# Minibinder design against a Sporosarcina replication protein

The target is a replication protein from an unclassified Sporosarcina.

Target sequence: MSILEKEPLQFDRALAAKIGFNESIVLQQLHALLLDSEDMEGQQWVCKSYNAWRVQFPFWSVDTIKRTIKKLEKAGYIHSKRVGQKEKWYSVNYETCTTEAITLLPVYSDEKN

Starting binder: DRERIKARIIEALAEAYPYDPRMQRLLEAYRRAEGEEMERVLERVFDLAVDLSSNDEVLPRLFSILAQ

Backbone model:
Amino acid sequence: MSILEKEPLQFDRALAAKIGFNESIVLQQLHALLLDSEDMEGQQWVCKSYNAWRVQFPFWSVDTIKRTIKKLEKAGYIHSKRVGQKEKWYSVNYETCTTEAITLLPVYSDEKN
Amino acid sequence: DRERIKARIIEALAEAYPYDPRMQRLLEAYRRAEGEEMERVLERVFDLAVDLSSNDEVLPRLFSILAQ
């Protein structure tokens, strides 16, 4: 199975209306990336530089990506931490998602065709 | 190509909200903008589209264009 199988997240209209268009896309994508990451002490983390985010979303500027991530962090939907000099690690705050009735259910390949 | 994707998004929004004066103003600002200003205006365009969309298919269409 390839990472990202060419099956990026489906667009969730309700999520976009709740948290913002760009924010919904990034949150959904982070969730999908976490499904491919190793679980570390009961928490999954993805390491991504801003350049790596830009490769995934080439239509956005780095500044747009930074603003989107910052809004997600401020709203409590994601956590980030810096490890080393240039690398940030991201995780989804599933507690907040549950509290706000946000459904980012595991989108495994066996759930969709 | 980034520019082609952005052009498709602008066209779709102009067609979807031809009479919303806020959207018209933002789309006009996008046409005049360059570089980073273009990106900031586009972000505002998306936020307005979220505000204007309640039951239409505009947001899913924008995502489909971006996901190409």

All structures and binding outcomes here are computed predictions, with no affinity measurements behind them.

## Trial 1: R2Y

The predicted interface after R2Y is far less stable, so the starting binder remains the working design. In binder helix 1, Arg2 lies against target Pro58 and Phe59 and hydrogen-bonds to the Pro58 backbone, despite the like charge of target Arg54 nearby. The tyrosine variant cannot be placed reliably, possibly because that bond is lost.

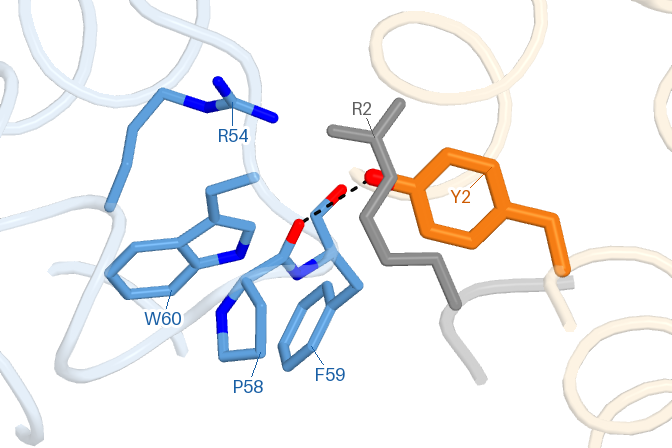
R2Y beside target Arg54, Pro58 and Phe59, with the old side chain gray, the new one orange and target residues blue. Only one of the repeated predictions is pictured each time, with dashes for its possible hydrogen bonds; the description keeps to bonds found in a majority of the models.

## Trial 2: F63H

With F63H, predicted affinity worsens sharply, and the substitution is dropped. Phe63, in binder helix 4, rests against target Leu9, Gln10, Phe11 and Ile25. Histidine yields no dependable binding arrangement, suggesting that this largely hydrophobic patch tolerates a polar ring poorly.

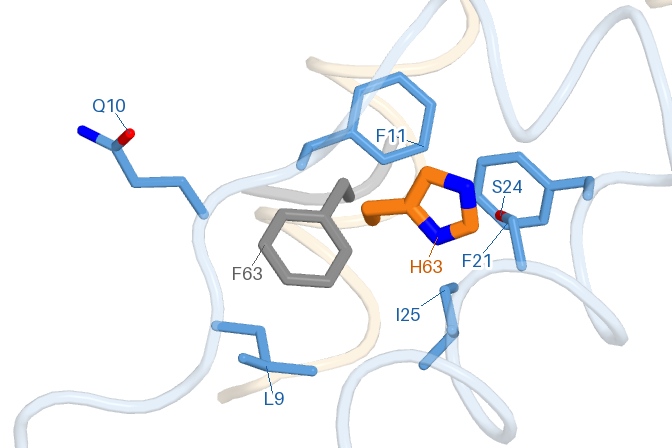
F63H overlaid on the earlier pose, near target Leu9, Gln10, Phe11 and Ile25.

## Trial 3: D56Y

Following D56Y, the modelled complex is less stable, so Asp56 stays. This binder loop residue hydrogen-bonds through its backbone to target Arg13. Tyrosine could in principle do the same, but the variant's placement is uncertain. Aspartate may better suit the loop's shape or the neighboring positive charge.

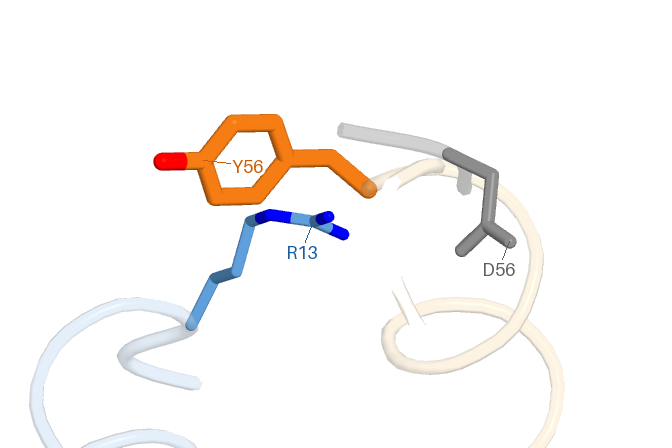
D56Y overlaid on the earlier pose, beside target Arg13.

## Trial 4: R40K

The interface after R40K is predicted to be about as stable as before, and the working design is unchanged. Arg40, in binder helix 3, has no consistent target contact here. Lysine leans on target Arg67, and binder Glu36 gains a salt bridge to the same residue, without evident net benefit.

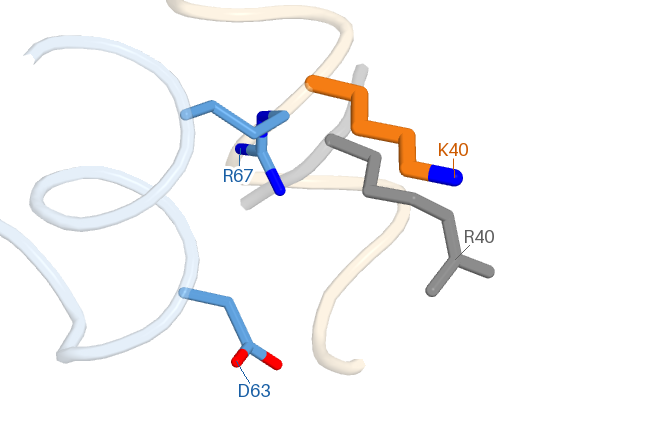
R40K near target Asp63 and Arg67.

## Trial 5: E39D

With E39D, predicted affinity improves, and the substitution enters the working design. In binder helix 3, Glu39 simply rests against target Ser61, whereas the shorter aspartate hydrogen-bonds to it. Binder Ile5, Lys6 and Ile9 also settle against target Phe59, while binder Asp56 loses its bond to target Arg13 and binder Leu59 leaves target Phe21. The gain may reflect this wider adjustment as well as the new bond.

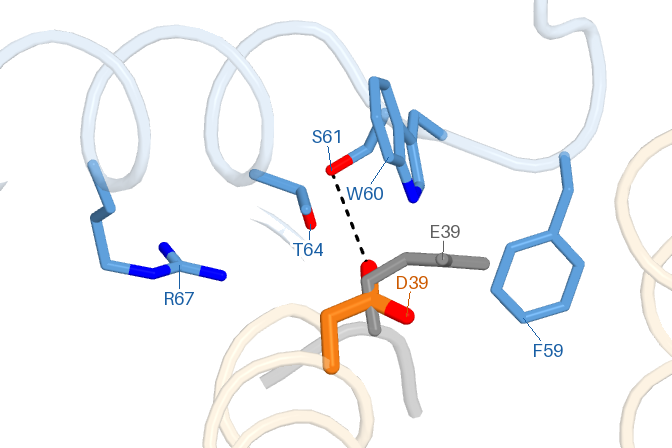
E39D near target Phe59, Ser61 and Thr64.

## Trial 6: E43D and F63L

Following E43D and F63L, the modelled complex is more stable, and both are carried forward. In binder helix 3, Glu43 forms salt bridges with target Arg67 and Lys71. Aspartate keeps the Arg67 bridge and adds a hydrogen bond to target Asn22. In helix 4, leucine retains contact with target Phe11 but trades Leu9 and Ile25 for Phe21. This trial alone cannot divide the credit.

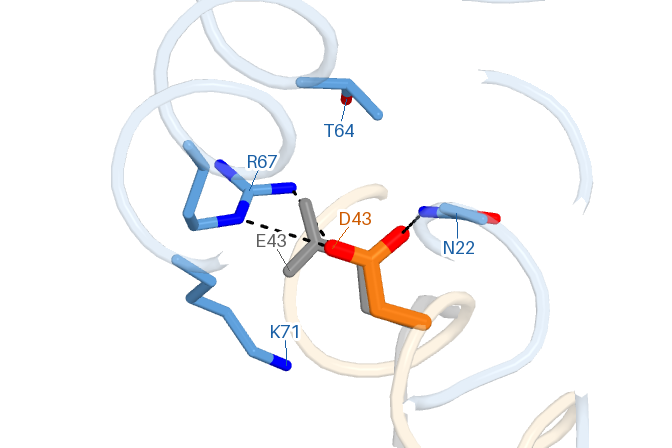
E43D near target Asn22, Arg67 and Lys71.

## Trial 7: S54D

After S54D, the computed interface is about as stable as before, so Ser54 stays. Both side chains at this binder loop position only graze target Arg13, and the added negative charge forms no salt bridge.

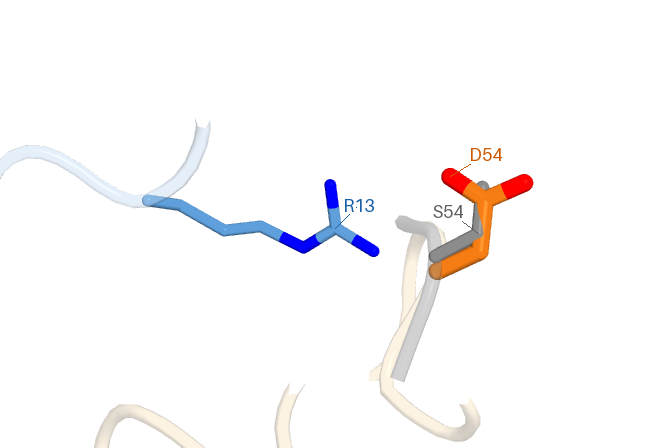
S54D beside target Arg13.

## Trial 8: D47G

With D47G, expected affinity falls steeply, and Asp47 is retained. From binder helix 3, the aspartate hydrogen-bonds to the backbone of target Phe21, although it sits near negatively charged target Glu23. The variant has no reliable docking position. Glycine removes the side chain and may also loosen the helix.

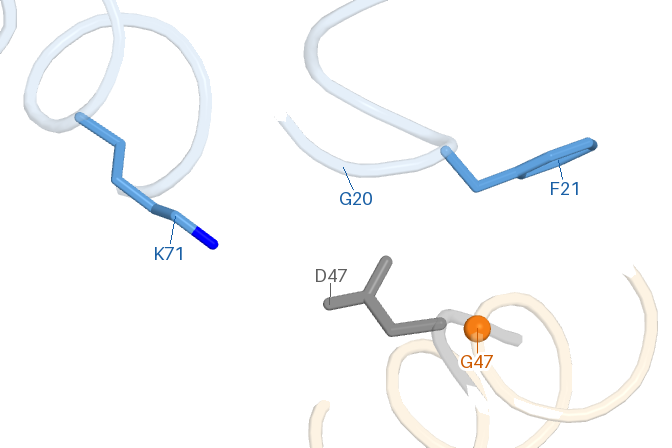
D47G near target Gly20, Phe21 and Lys71.

## Trial 9: V50Q

Following V50Q, the predicted complex is far less stable, and the substitution is discarded. Val50, in binder helix 3, fits against target Ala16, Ala17 and Phe21. The variant's placement is unresolved, but glutamine is probably too long and polar for this nonpolar spot.

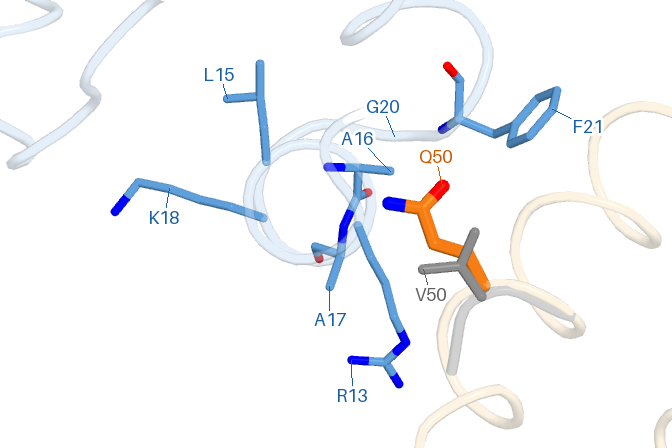
V50Q overlaid on the earlier pose, near target Ala16, Ala17 and Phe21.

## Trial 10: R40Q and F46A

The modelled interface after R40Q and F46A is much less stable, and neither is kept. In helix 3 of the working design, Arg40 touches target Arg67, and Phe46 lies against target Phe21 and Phe59. No convincing complex emerges for the variant. Losing the aromatic packing is a likely cause, but neither substitution is tested alone.

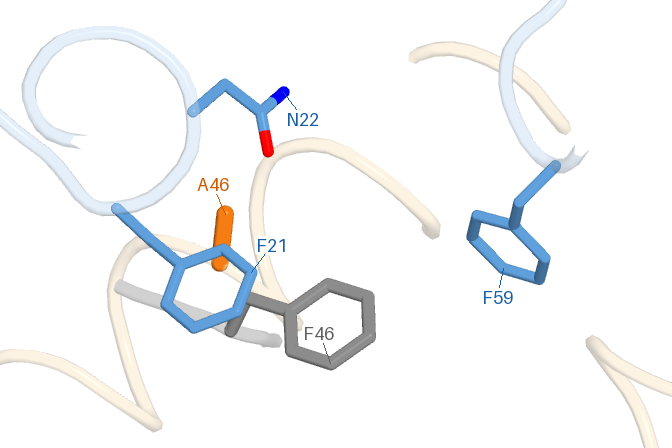
F46A overlaid on the earlier pose, near target Phe21, Asn22 and Phe59.

## Trial 11: D39I

With D39I, predicted affinity worsens greatly, so Asp39 stays. By now this helix 3 residue only brushes target Ser61, Thr64 and Arg67, so its contacts do not explain so large a loss. The variant cannot be positioned with confidence, and a branched hydrophobic side chain may suit these polar surroundings badly.

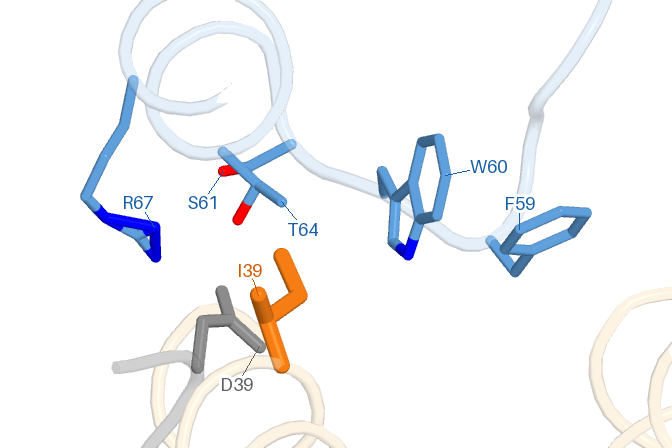
D39I near target Ser61, Thr64 and Arg67.

## Trial 12: D47S

Following D47S, the computed complex is far less stable, and the working design keeps Asp47 in helix 3. Serine, like glycine, leaves the binding arrangement uncertain. Its short, neutral side chain can hydrogen-bond, but plausibly cannot reproduce aspartate's bond to the target Phe21 backbone.

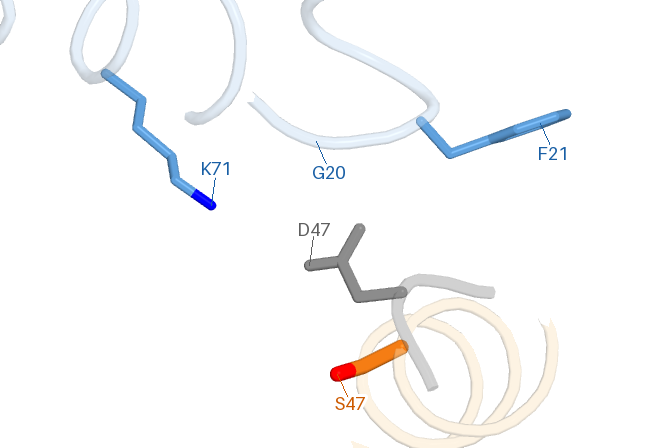
D47S near target Gly20, Phe21 and Lys71.

## Trial 13: L63F

The interface after L63F is predicted to be less stable, so Leu63 stays in binder helix 4. Restoring phenylalanine keeps target Phe11 and reaches Leu9, Gln10 and Ile25, but gives up Phe21. This reversal isolates a benefit of leucine when binder Asp43 is present. Fitting against the target's aromatic rings may matter more than broad reach.

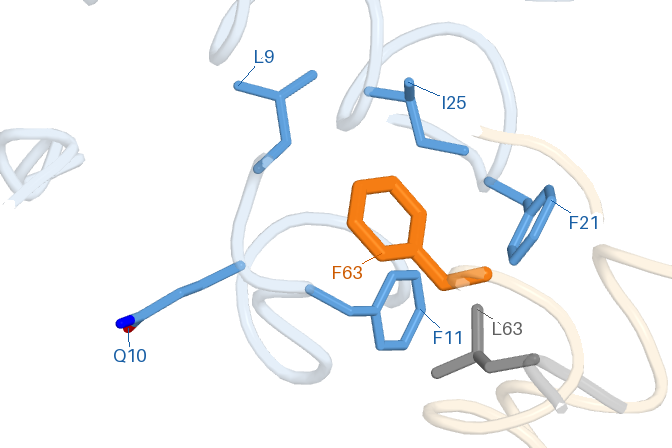
L63F among target Leu9, Gln10, Phe11, Phe21 and Ile25.

## Trial 14: A67F

With A67F, computed affinity improves, and Phe67 joins the working design. Ala67, near the end of binder helix 4, makes no lasting contact with the target. Phenylalanine reaches target Leu9, Ile25 and Phe57, probably burying hydrophobic surface that alanine leaves uncovered.

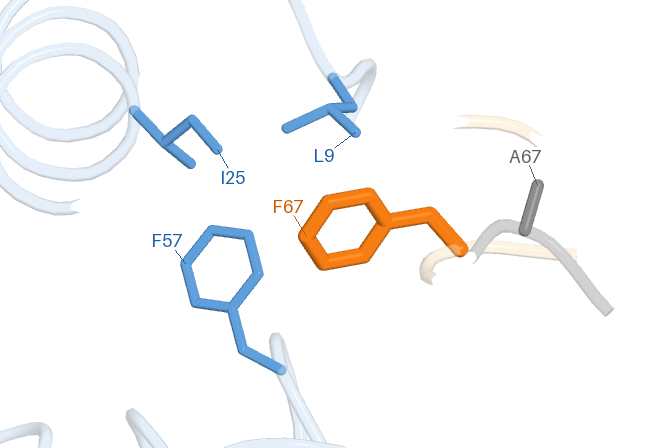
A67F beside target Leu9, Ile25 and Phe57.

## Trial 15: E36R

Following E36R, the modelled complex is about equally stable, and the substitution is not adopted. Glu36, in binder helix 3, presses against the similarly charged target Asp63. Arginine removes that mismatch but hardly reaches the aspartate, and binder Arg40 loses contact with target Arg67. These effects may cancel.

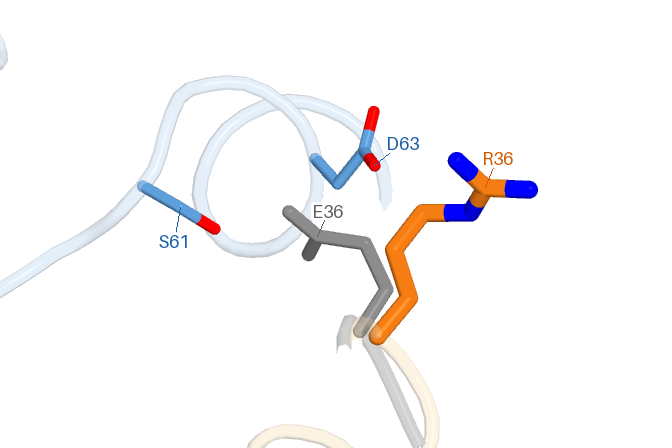
E36R near target Ser61 and Asp63.

## Trial 16: S54D

After S54D, now alongside binder Phe67, the predicted interface is about as stable as before, so Ser54 remains. Here the serine's backbone hydrogen-bonds from the loop to target Arg13, which aspartate only skims. Binder Asp39 regains its bond to target Ser61, perhaps offsetting the loss.

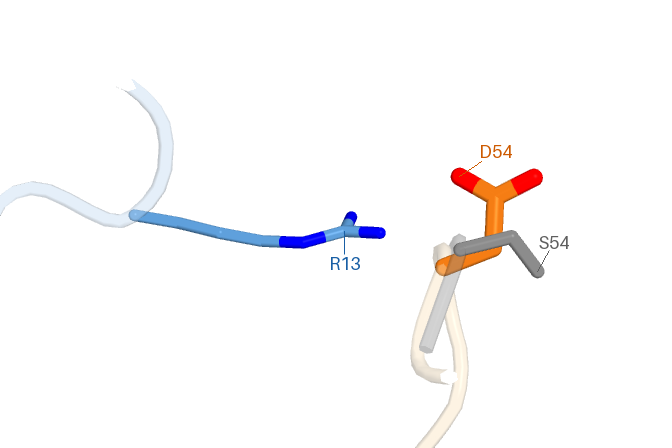
S54D beside target Arg13, with the old binder overlaid on the new pose.

## Trial 17: S53K and L66M

With S53K and L66M, predicted affinity is roughly maintained, and neither is carried forward. At binder loop position 53, lysine makes as little contact with target Arg13 as serine does. In helix 4, methionine covers target Phe21 and Phe59 as leucine does, consistent with their similar hydrophobic character, though binder Phe67 slips off target Ile25.

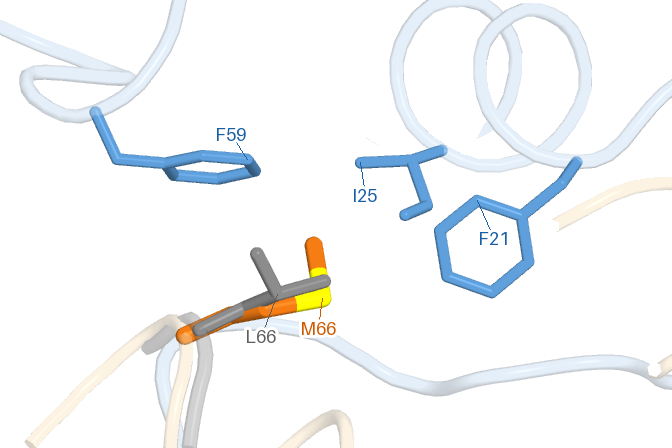
L66M near target Phe21, Ile25 and Phe59.

## Trial 18: L59F and L62V

Following L59F and L62V, the modelled complex is less stable, and both helix 4 substitutions are dropped. Binder Leu59 contacts target Phe11 and Arg13. Phenylalanine adds target Phe21, and binder Asp56 gains a salt bridge to target Arg13. Neither residue at binder position 62 consistently touches the target. The contacts do not explain the decline, which could reflect crowding by the ring or valine's weaker preference for helices.

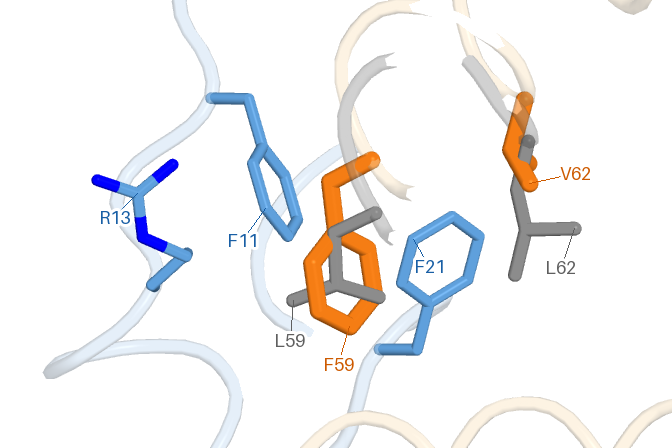
L59F and L62V with target Phe11, Arg13 and Phe21.

## The final design

The best design comes from trial 14 and carries E39D, E43D, F63L and A67F. It is predicted to bind far better than the starting binder, with a confidently modelled interface.

Final sequence: DRERIKARIIEALAEAYPYDPRMQRLLEAYRRAEGEEMDRVLDRVFDLAVDLSSNDEVLPRLLSILFQ

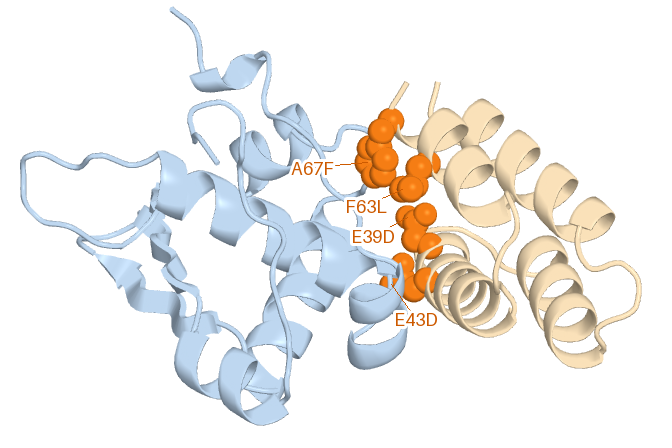
The final complex, with the target pale blue, the binder pale orange and side chains that differ from the start as orange spheres.

## What this target wants from a binder

The predictions favor hydrophobic coverage of target Phe11, Phe21 and Phe59, supplied by binder Phe46, Val50, Leu59, Leu63 and Leu66. Size matters locally: binder position 63 prefers leucine to phenylalanine, while position 67 benefits from a phenylalanine that reaches target Leu9, Ile25 and Phe57.

Around this patch, they favor short acidic side chains on the binder: Asp39 near target Ser61 and Asp47 at the target Phe21 backbone. Binder Asp43 engages target Asn22 and Arg67, though its separate benefit is unproven. Binder position 2, beside target Phe59, prefers arginine to tyrosine.

The predictions argue against polar replacements such as glutamine at binder position 50 or histidine at 63, and against isoleucine at 39, tyrosine at 56 or trimming Asp47. They also disfavor the pairs R40Q with F46A and L59F with L62V. Adding a complementary charge at binder position 36 or 54, where it scarcely reaches its partner, brings no predicted gain.